The starting design is a 65-residue helical minibinder that lays its first helix across the UPF0102 protein B9O19_02267 from Monoglobus pectinilyticus, with its second helix touching down alongside.

The target sequence: MSNTKETGNYGEIQASNYLVKKGYTIIARNYYGKHGEIDIIAVTPDNTTLVFVEVKTRKSKLFGYAAESIDKKKIQSIIRTAENFMFENPSEHQIRFDVIEVYYKIINNDELILDEINHIKNAFYDISNYI

The starting binder: SKLDEEIIDEIYRLNFIAHQAGIELKNKLKKAGSSKELQQKALSTSRTIRQALIEIYKEFKKEKQ

This is the structural model for those sequences.
Amino acid sequence: MSNTKETGNYGEIQASNYLVKKGYTIIARNYYGKHGEIDIIAVTPDNTTLVFVEVKTRKSKLFGYAAESIDKKKIQSIIRTAENFMFENPSEHQIRFDVIEVYYKIINNDELILDEINHIKNAFYDISNYI
Amino acid sequence: SKLDEEIIDEIYRLNFIAHQAGIELKNKLKKAGSSKELQQKALSTSRTIRQALIEIYKEFKKEKQ
């Protein structure tokens, strides 16, 4: 049986592969700042937007998926970490915060297999909410 | 100290805000049909503010050594 760290690692790898297949450029994975971490930092295919991505890894259910909101303190942690990143890594890109939900199944030999990826663009906070 | 950490956090936050504001202004100028020169002044202003914040950060850190 996979533990939380193994499933989290699986989810981040699948999310990274998804983004690369969609033409994103991965800038950083597991970026650690003073106030927390960001799972993936990437640039959009058109090179206009720097995207800070939170990966949520969930086991698939037979009858649909229950949406889980991101805790407000987690959102603040991600934003603070992005502020840290931008100070250390100046950029002219626009900023976006995304969530990627990775759904997996466990098969007979305790192997994780990918079921679905749900990419939620602009999942929380834009400039107007921030100001 | 806790206050020192709050000051560093505020510098990071102001840097982030200045960046976003410069891009927002530039985009609105572009939508209004303004010259590319004026659009670049919006970005240049943002860069100037951010550079000033980097200098404040450096001076603050030096004072703490």

Early in the binder's first helix, Glu5 and Asp9 form salt bridges with target Lys34. Further along, binder Ile11, Tyr12 and Asn15 gather around target Phe87, while Phe16 and His19 lie against target Met86 and Ile95. The second helix brings Ile54 and Tyr57 to target Phe87, and pairs Arg47 and Arg50 with Glu92 in a target loop.

Every structure and effect on binding here is computed, not measured. Each trial mutates the incumbent, the best binder so far, and is compared with it.

Trial 1 mutates isoleucine 23 to tryptophan on the first helix, and the predicted interface is far more stable. Isoleucine touches only target Gln94. Tryptophan keeps that contact, spreads onto His93 and hydrogen bonds to the backbone of Glu92. Its broad ring and NH donor probably suit a loop that offers both packing surface and exposed backbone. Nearby, binder Gln20 gains contact with target Tyr125, while binder His19 loses its hydrogen bond to target Ser91. Trp23 is carried forward.

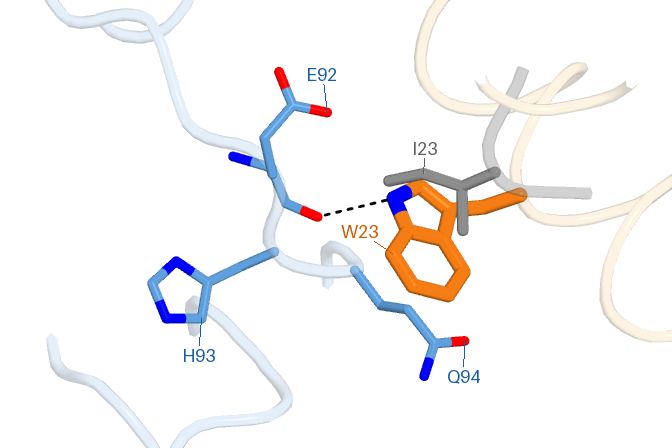
Isoleucine 23 to tryptophan, with the old side chain in gray, the new one in orange, and target Glu92, His93 and Gln94 in blue. Here and below, any dashes link polar atoms that lie close in one sampled model; the text follows the consensus of the predictions, so the two can differ.

Trial 2 changes asparagine 15 to tyrosine and isoleucine 54 to lysine, one on each helix. The pair seems to help predicted binding. Both positions stay against target Phe87, but Tyr15 also reaches Met86, and Lys54 adds a hydrogen bond to the Phe87 backbone. Wider hydrophobic cover or the new polar anchor could be responsible. Both mutations join the incumbent.

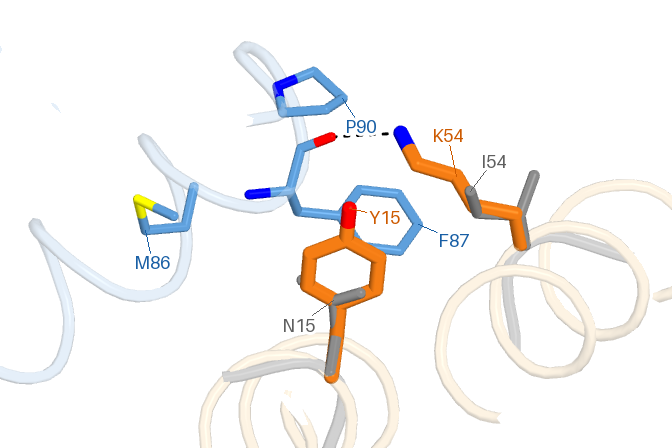
Asparagine 15 to tyrosine and isoleucine 54 to lysine, beside target Met86, Phe87 and Pro90.

Trial 3 combines isoleucine 11 to alanine with arginine 50 to isoleucine. Against the target, this variant is predicted to perform far worse than the incumbent. Position 11 lets go of target Phe87, position 50 loses its salt bridge to target Glu92, and binder Lys54 also comes away from Phe87. Uncovering that aromatic ring may be costly, though the two mutations' effects cannot be separated.

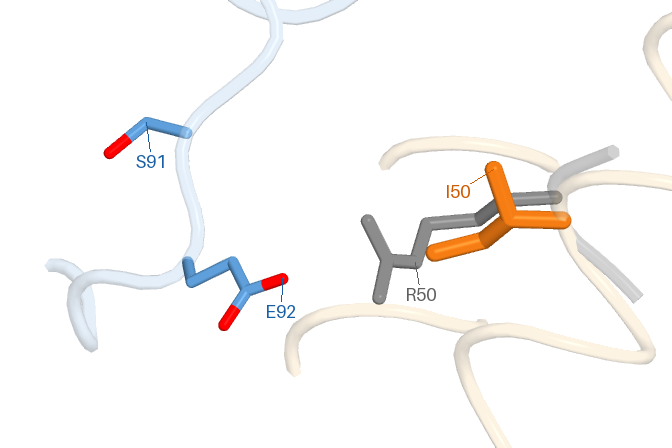
Arginine 50 to isoleucine, near target Ser91 and Glu92.

Trial 4 makes tyrosine 15 to phenylalanine and arginine 50 to aspartate. The variant is expected to bind less avidly than the incumbent. Phe15 lacks the hydroxyl but still covers target Met86 and Phe87, whereas Asp50 gives up the salt bridge and finds no lasting partner. An acid near target Glu92 may be unwelcome, but the missing hydroxyl could matter too.

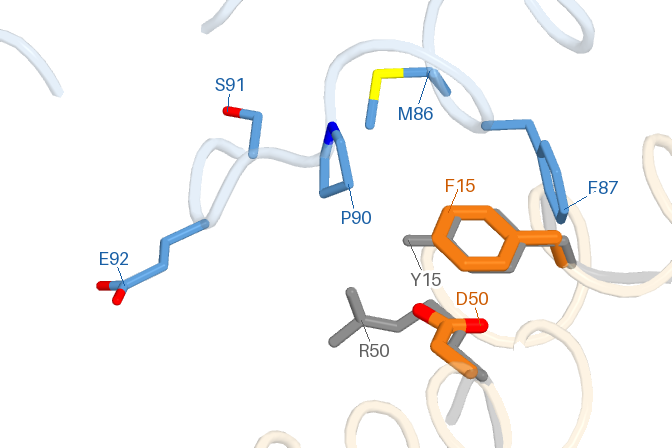
Tyrosine 15 to phenylalanine and arginine 50 to aspartate, with target Met86, Phe87 and Glu92.

Trial 5 introduces arginine 13 to glutamate and isoleucine 17 to proline. The short version: much worse predicted binding. Glu13 gains a salt bridge to target Arg80 but abandons arginine's packing against Glu83 and Tyr130, and position 17 loses Tyr130 as well. Binder Asp9, Phe16 and Gln20 also shed contacts. Proline lacks the backbone NH that a helix relies on, so distortion of the first helix is a plausible contributor.

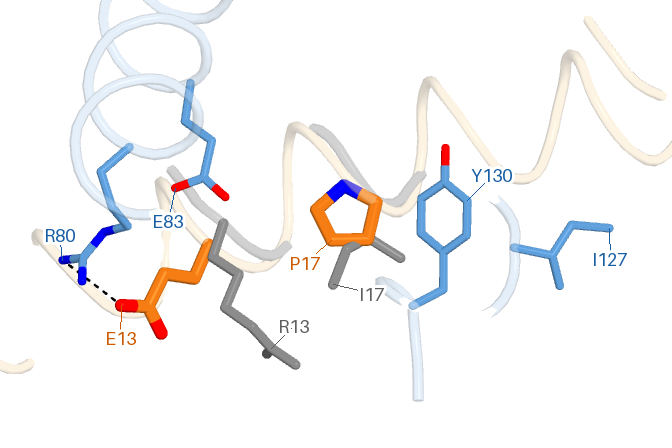
Arginine 13 to glutamate and isoleucine 17 to proline, facing target Arg80, Glu83, Ile127 and Tyr130.

Trial 6 changes glutamate 5 to glutamine and asparagine 27 to arginine, toward opposite ends of the first helix. The modelled interface is about as stable as before. Gln5 rests against target Lys34 without the former salt bridge, and Arg27 drops asparagine's hydrogen bond to target Gln94. Binder Asp9 loses its bridge to Lys34 too, suggesting that these outlying polar links contribute little. The incumbent stays.

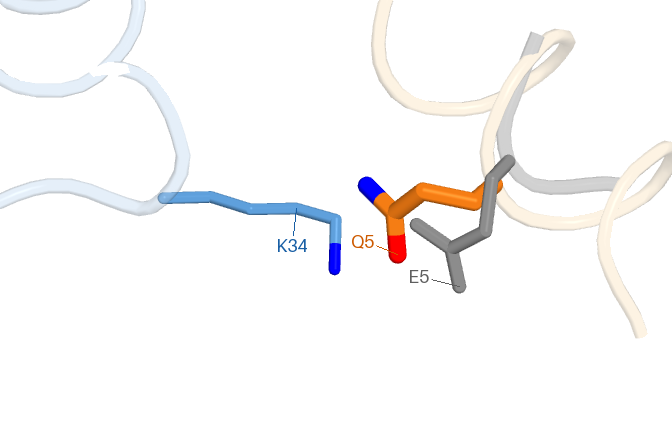
Glutamate 5 to glutamine, next to target Lys34.

Trial 7 mutates glutamate 24 to lysine, which seems to do little to predicted binding. Glutamate leans on target Ile127, while lysine only grazes Asn129. With no salt bridge at stake, this first-helix position apparently tolerates a reversal of charge. The mutation is not kept.

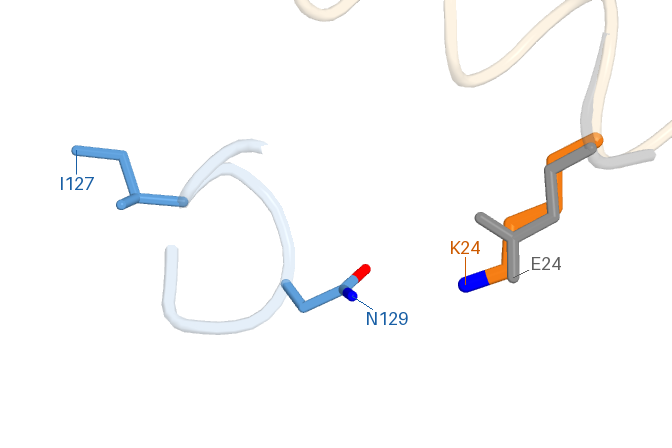
Glutamate 24 to lysine, near target Ile127 and Asn129.

Trial 8 pairs glutamate 5 to arginine with arginine 50 to alanine. In the prediction, this variant performs worse than the incumbent. Arg5 puts a positive charge beside target Lys34, where glutamate forms a salt bridge, and Ala50 cannot reach target Glu92. Binder Asp9 also loses its bridge to Lys34, and Gln20 leaves target Ile127. Charge repulsion may contribute, though neither mutation is tested alone.

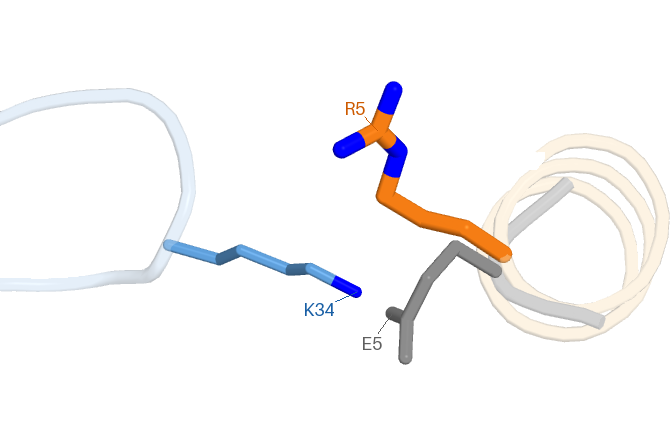
Glutamate 5 to arginine, beside target Lys34.

Trial 9 makes aspartate 9 to glycine and arginine 50 to lysine. The variant is expected to bind about as well as the incumbent. Glycine gives up salt bridges to target Lys34 and Arg80 and a hydrogen bond to His35, while Lys50 merely brushes target Ser91 and Glu92. Such polar pairings may be worth little because water competes for them. Neither mutation is retained.

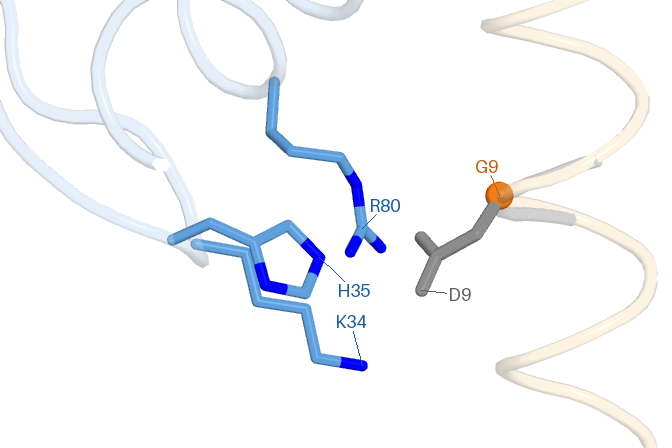
Aspartate 9 to glycine, with target Lys34, His35 and Arg80.

Trial 10 brings isoleucine 11 to lysine and histidine 19 to tyrosine. In brief, computed binding is far worse. Lys11 still lies on target Phe87. Tyr19 keeps most of histidine's contacts, trading target Glu92 for Ser91 and closer packing with His93. Elsewhere, binder Glu5 and Asp9 lose polar links, and binder Arg13 approaches the like-charged target Arg80. The local contacts do not explain so large a drop, though a charge beside Phe87 or a bulkier ring at 19 might shift how the helix sits.

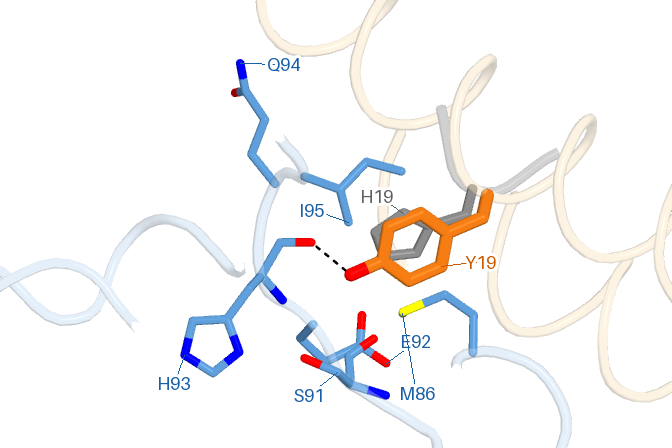
Histidine 19 to tyrosine, against target Met86 and the stretch from Ser91 to Ile95.

Trial 11 mutates tryptophan 23 to tyrosine, and the predicted interface is less stable. Tyrosine preserves the hydrogen bond to the target's Glu92 backbone and the packing along Glu92, His93 and Gln94, although binder His19 slips off Glu92. The hydrogen bond alone therefore seems insufficient to explain tryptophan's advantage. Its larger ring probably fits the loop more fully.

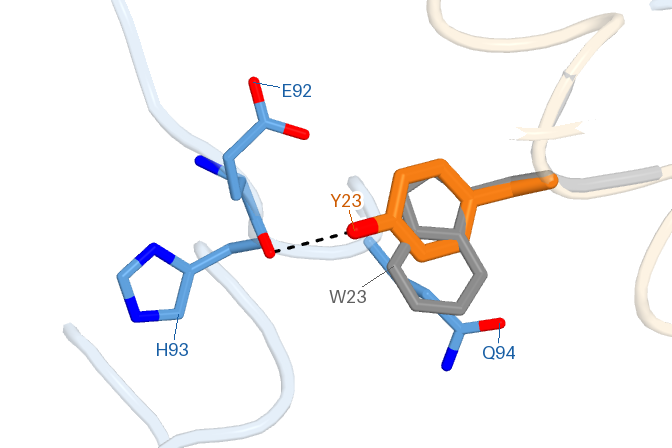
Tryptophan 23 to tyrosine, alongside target Glu92, His93 and Gln94.

Trial 12 changes glutamate 24 to leucine, with no apparent effect on modelled binding. Leucine is chemically a natural partner for target Ile127, yet it makes only glancing contact where glutamate rests against it. Position 24 may be too peripheral to reward a hydrophobic side chain, and Glu24 remains.

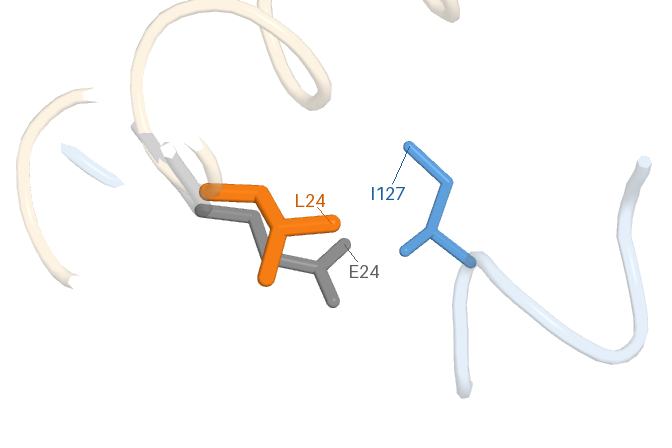
Glutamate 24 to leucine, near target Ile127.

Trial 13 takes glutamine 20 to tyrosine. The variant is predicted to perform on par with the incumbent. From the first helix, tyrosine keeps target Ile127 but exchanges Ile95 and Tyr125 for Ile131. Binder Phe16 also picks up Ile131, while Arg13 loses target Tyr130. The gains and losses plausibly cancel, and Gln20 stays.

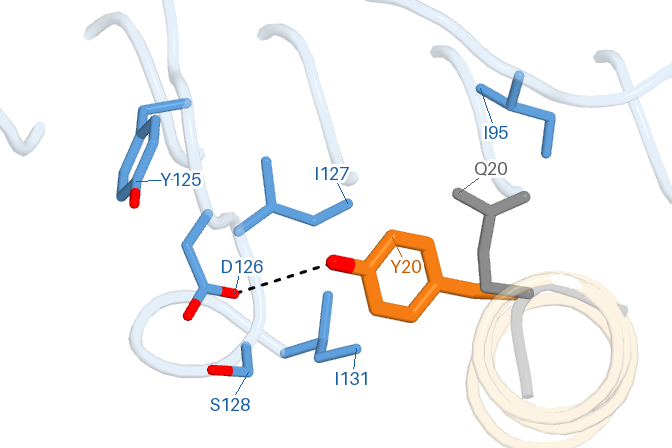
Glutamine 20 to tyrosine, among target Ile95, Tyr125, Ile127 and Ile131.

Trial 14 mutates arginine 50 to glutamine, and the variant is expected to bind about as avidly as the incumbent. The salt bridge to target Glu92 disappears with nothing in its place, so it looks dispensable, perhaps because binder Arg47 also pairs with Glu92. Losing this bridge is thus unlikely by itself to explain trials 3, 4 and 8. The incumbent is unchanged.

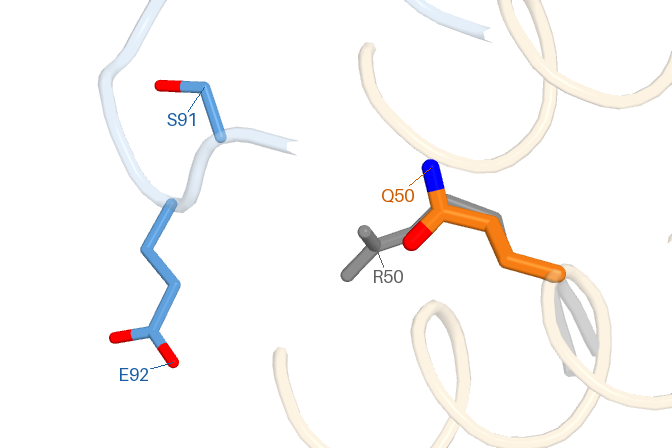
Arginine 50 to glutamine, opposite target Ser91 and Glu92.

Trial 15 combines isoleucine 11 to phenylalanine with tyrosine 15 to histidine. The short version: likely no change in predicted binding. Phe11 only skims target Phe87, and His15 holds Phe87 but loses Met86. New contacts elsewhere may compensate, including hydrogen bonds from the binder's Glu5 backbone to target Lys34 and from binder Gln20 to target Tyr125. The pair is not carried forward.

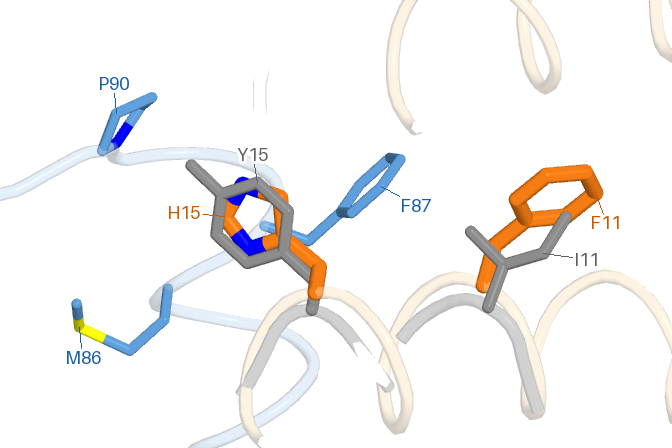
Tyrosine 15 to histidine and isoleucine 11 to phenylalanine, around target Met86, Phe87 and Pro90.

Trial 16 changes phenylalanine 16 to valine, midway along the first helix. The modelled interface is far less stable. Phenylalanine spans Ala82, Glu83 and Met86 on the target's helix, Phe97 on a strand and Tyr125 in a loop. Valine reaches only Glu83 and Met86, and binder Arg13 and His19 lose packing as well. The short side chain probably leaves a largely hydrophobic pocket unfilled.

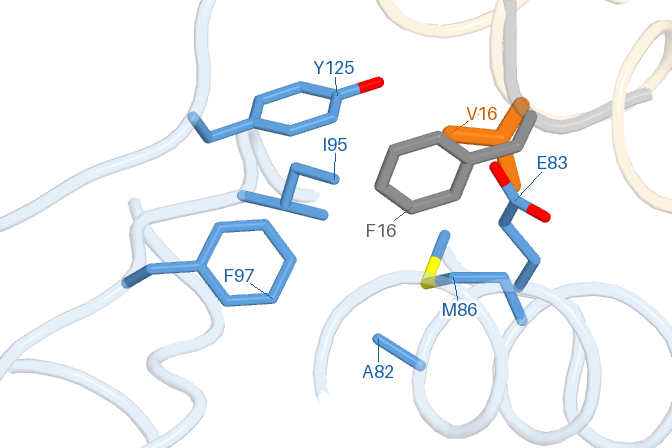
Phenylalanine 16 to valine, with target Ala82, Glu83, Met86, Ile95, Phe97 and Tyr125.

Trial 17 mutates arginine 50 to histidine, which seems to leave predicted binding where it is. Histidine loses the bridge to target Glu92 and makes no persistent contact of its own. As with glutamine, this suggests that position 50 need not carry a positive charge. Arg50 stays.

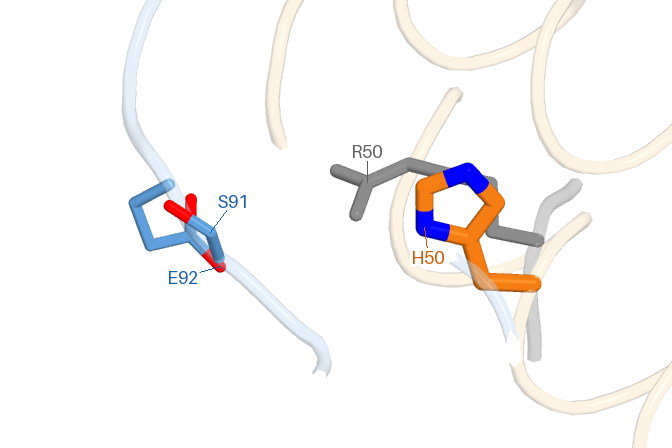
Arginine 50 to histidine, near target Ser91 and Glu92.

Trial 18 takes phenylalanine 16 to isoleucine. Against the target, the variant is computed to perform far worse than the incumbent. Isoleucine touches target Glu83, Met86 and Ile95 but misses Ala82, Phe97 and Tyr125, and binder His19 again loses Ile95. Taken with valine, this implies that hydrophobicity is not enough, and that the pocket favors the reach and flat shape of an aromatic ring.

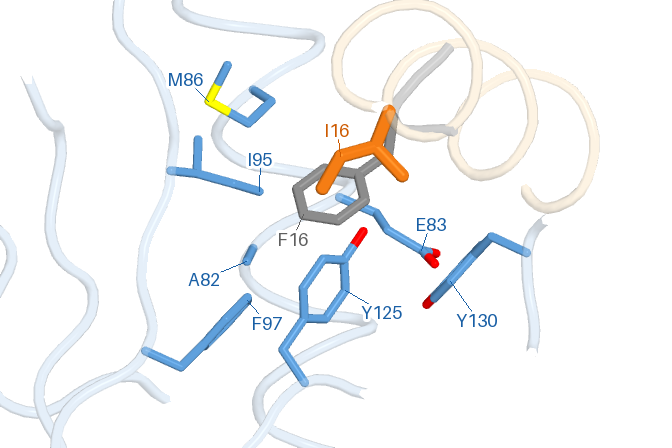
Phenylalanine 16 to isoleucine, among target Ala82, Glu83, Met86, Ile95, Phe97 and Tyr125.

The best design overall is the one from trial 2, carrying isoleucine 23 to tryptophan, asparagine 15 to tyrosine and isoleucine 54 to lysine. It is predicted to bind far better than the start, with a confidently modelled interface.

Its sequence: SKLDEEIIDEIYRLYFIAHQAGWELKNKLKKAGSSKELQQKALSTSRTIRQALKEIYKEFKKEKQ

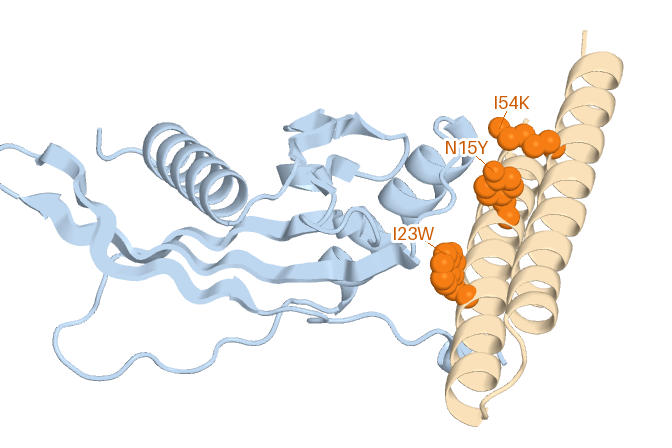
The whole final complex, with the target in pale blue, the binder in pale orange and the side chains that differ from the start as orange spheres.

The predictions favor a binder anchored by aromatic side chains on an unbroken first helix. The clearest cases are Phe16, reaching across target Met86 to Phe97 and Tyr125, and Trp23, covering the target from Glu92 to Gln94 while hydrogen bonding to its backbone. They also favor keeping target Phe87 surrounded, here by binder Ile11, Tyr12, Tyr15, Lys54 and Tyr57, with Tyr15 and Lys54 supported as a pair. Binder His19 is worth preserving between the two anchors. There appears to be more freedom at binder positions 9, 20, 24 and 27, and the salt bridges from positions 5 and 50 can give way to neutral polar residues.

What the predictions most clearly disfavor is a short, branched side chain at binder position 16 or a smaller residue at 23. Other warnings come only from paired mutations and are less certain: proline at 17 with glutamate at 13, alanine or lysine at 11, tyrosine at 19, nonpolar residues at 50, and like charges facing target Lys34 or Glu92. On this surface, predicted binding appears to depend more on well-fitted aromatic packing than on any individual salt bridge tested.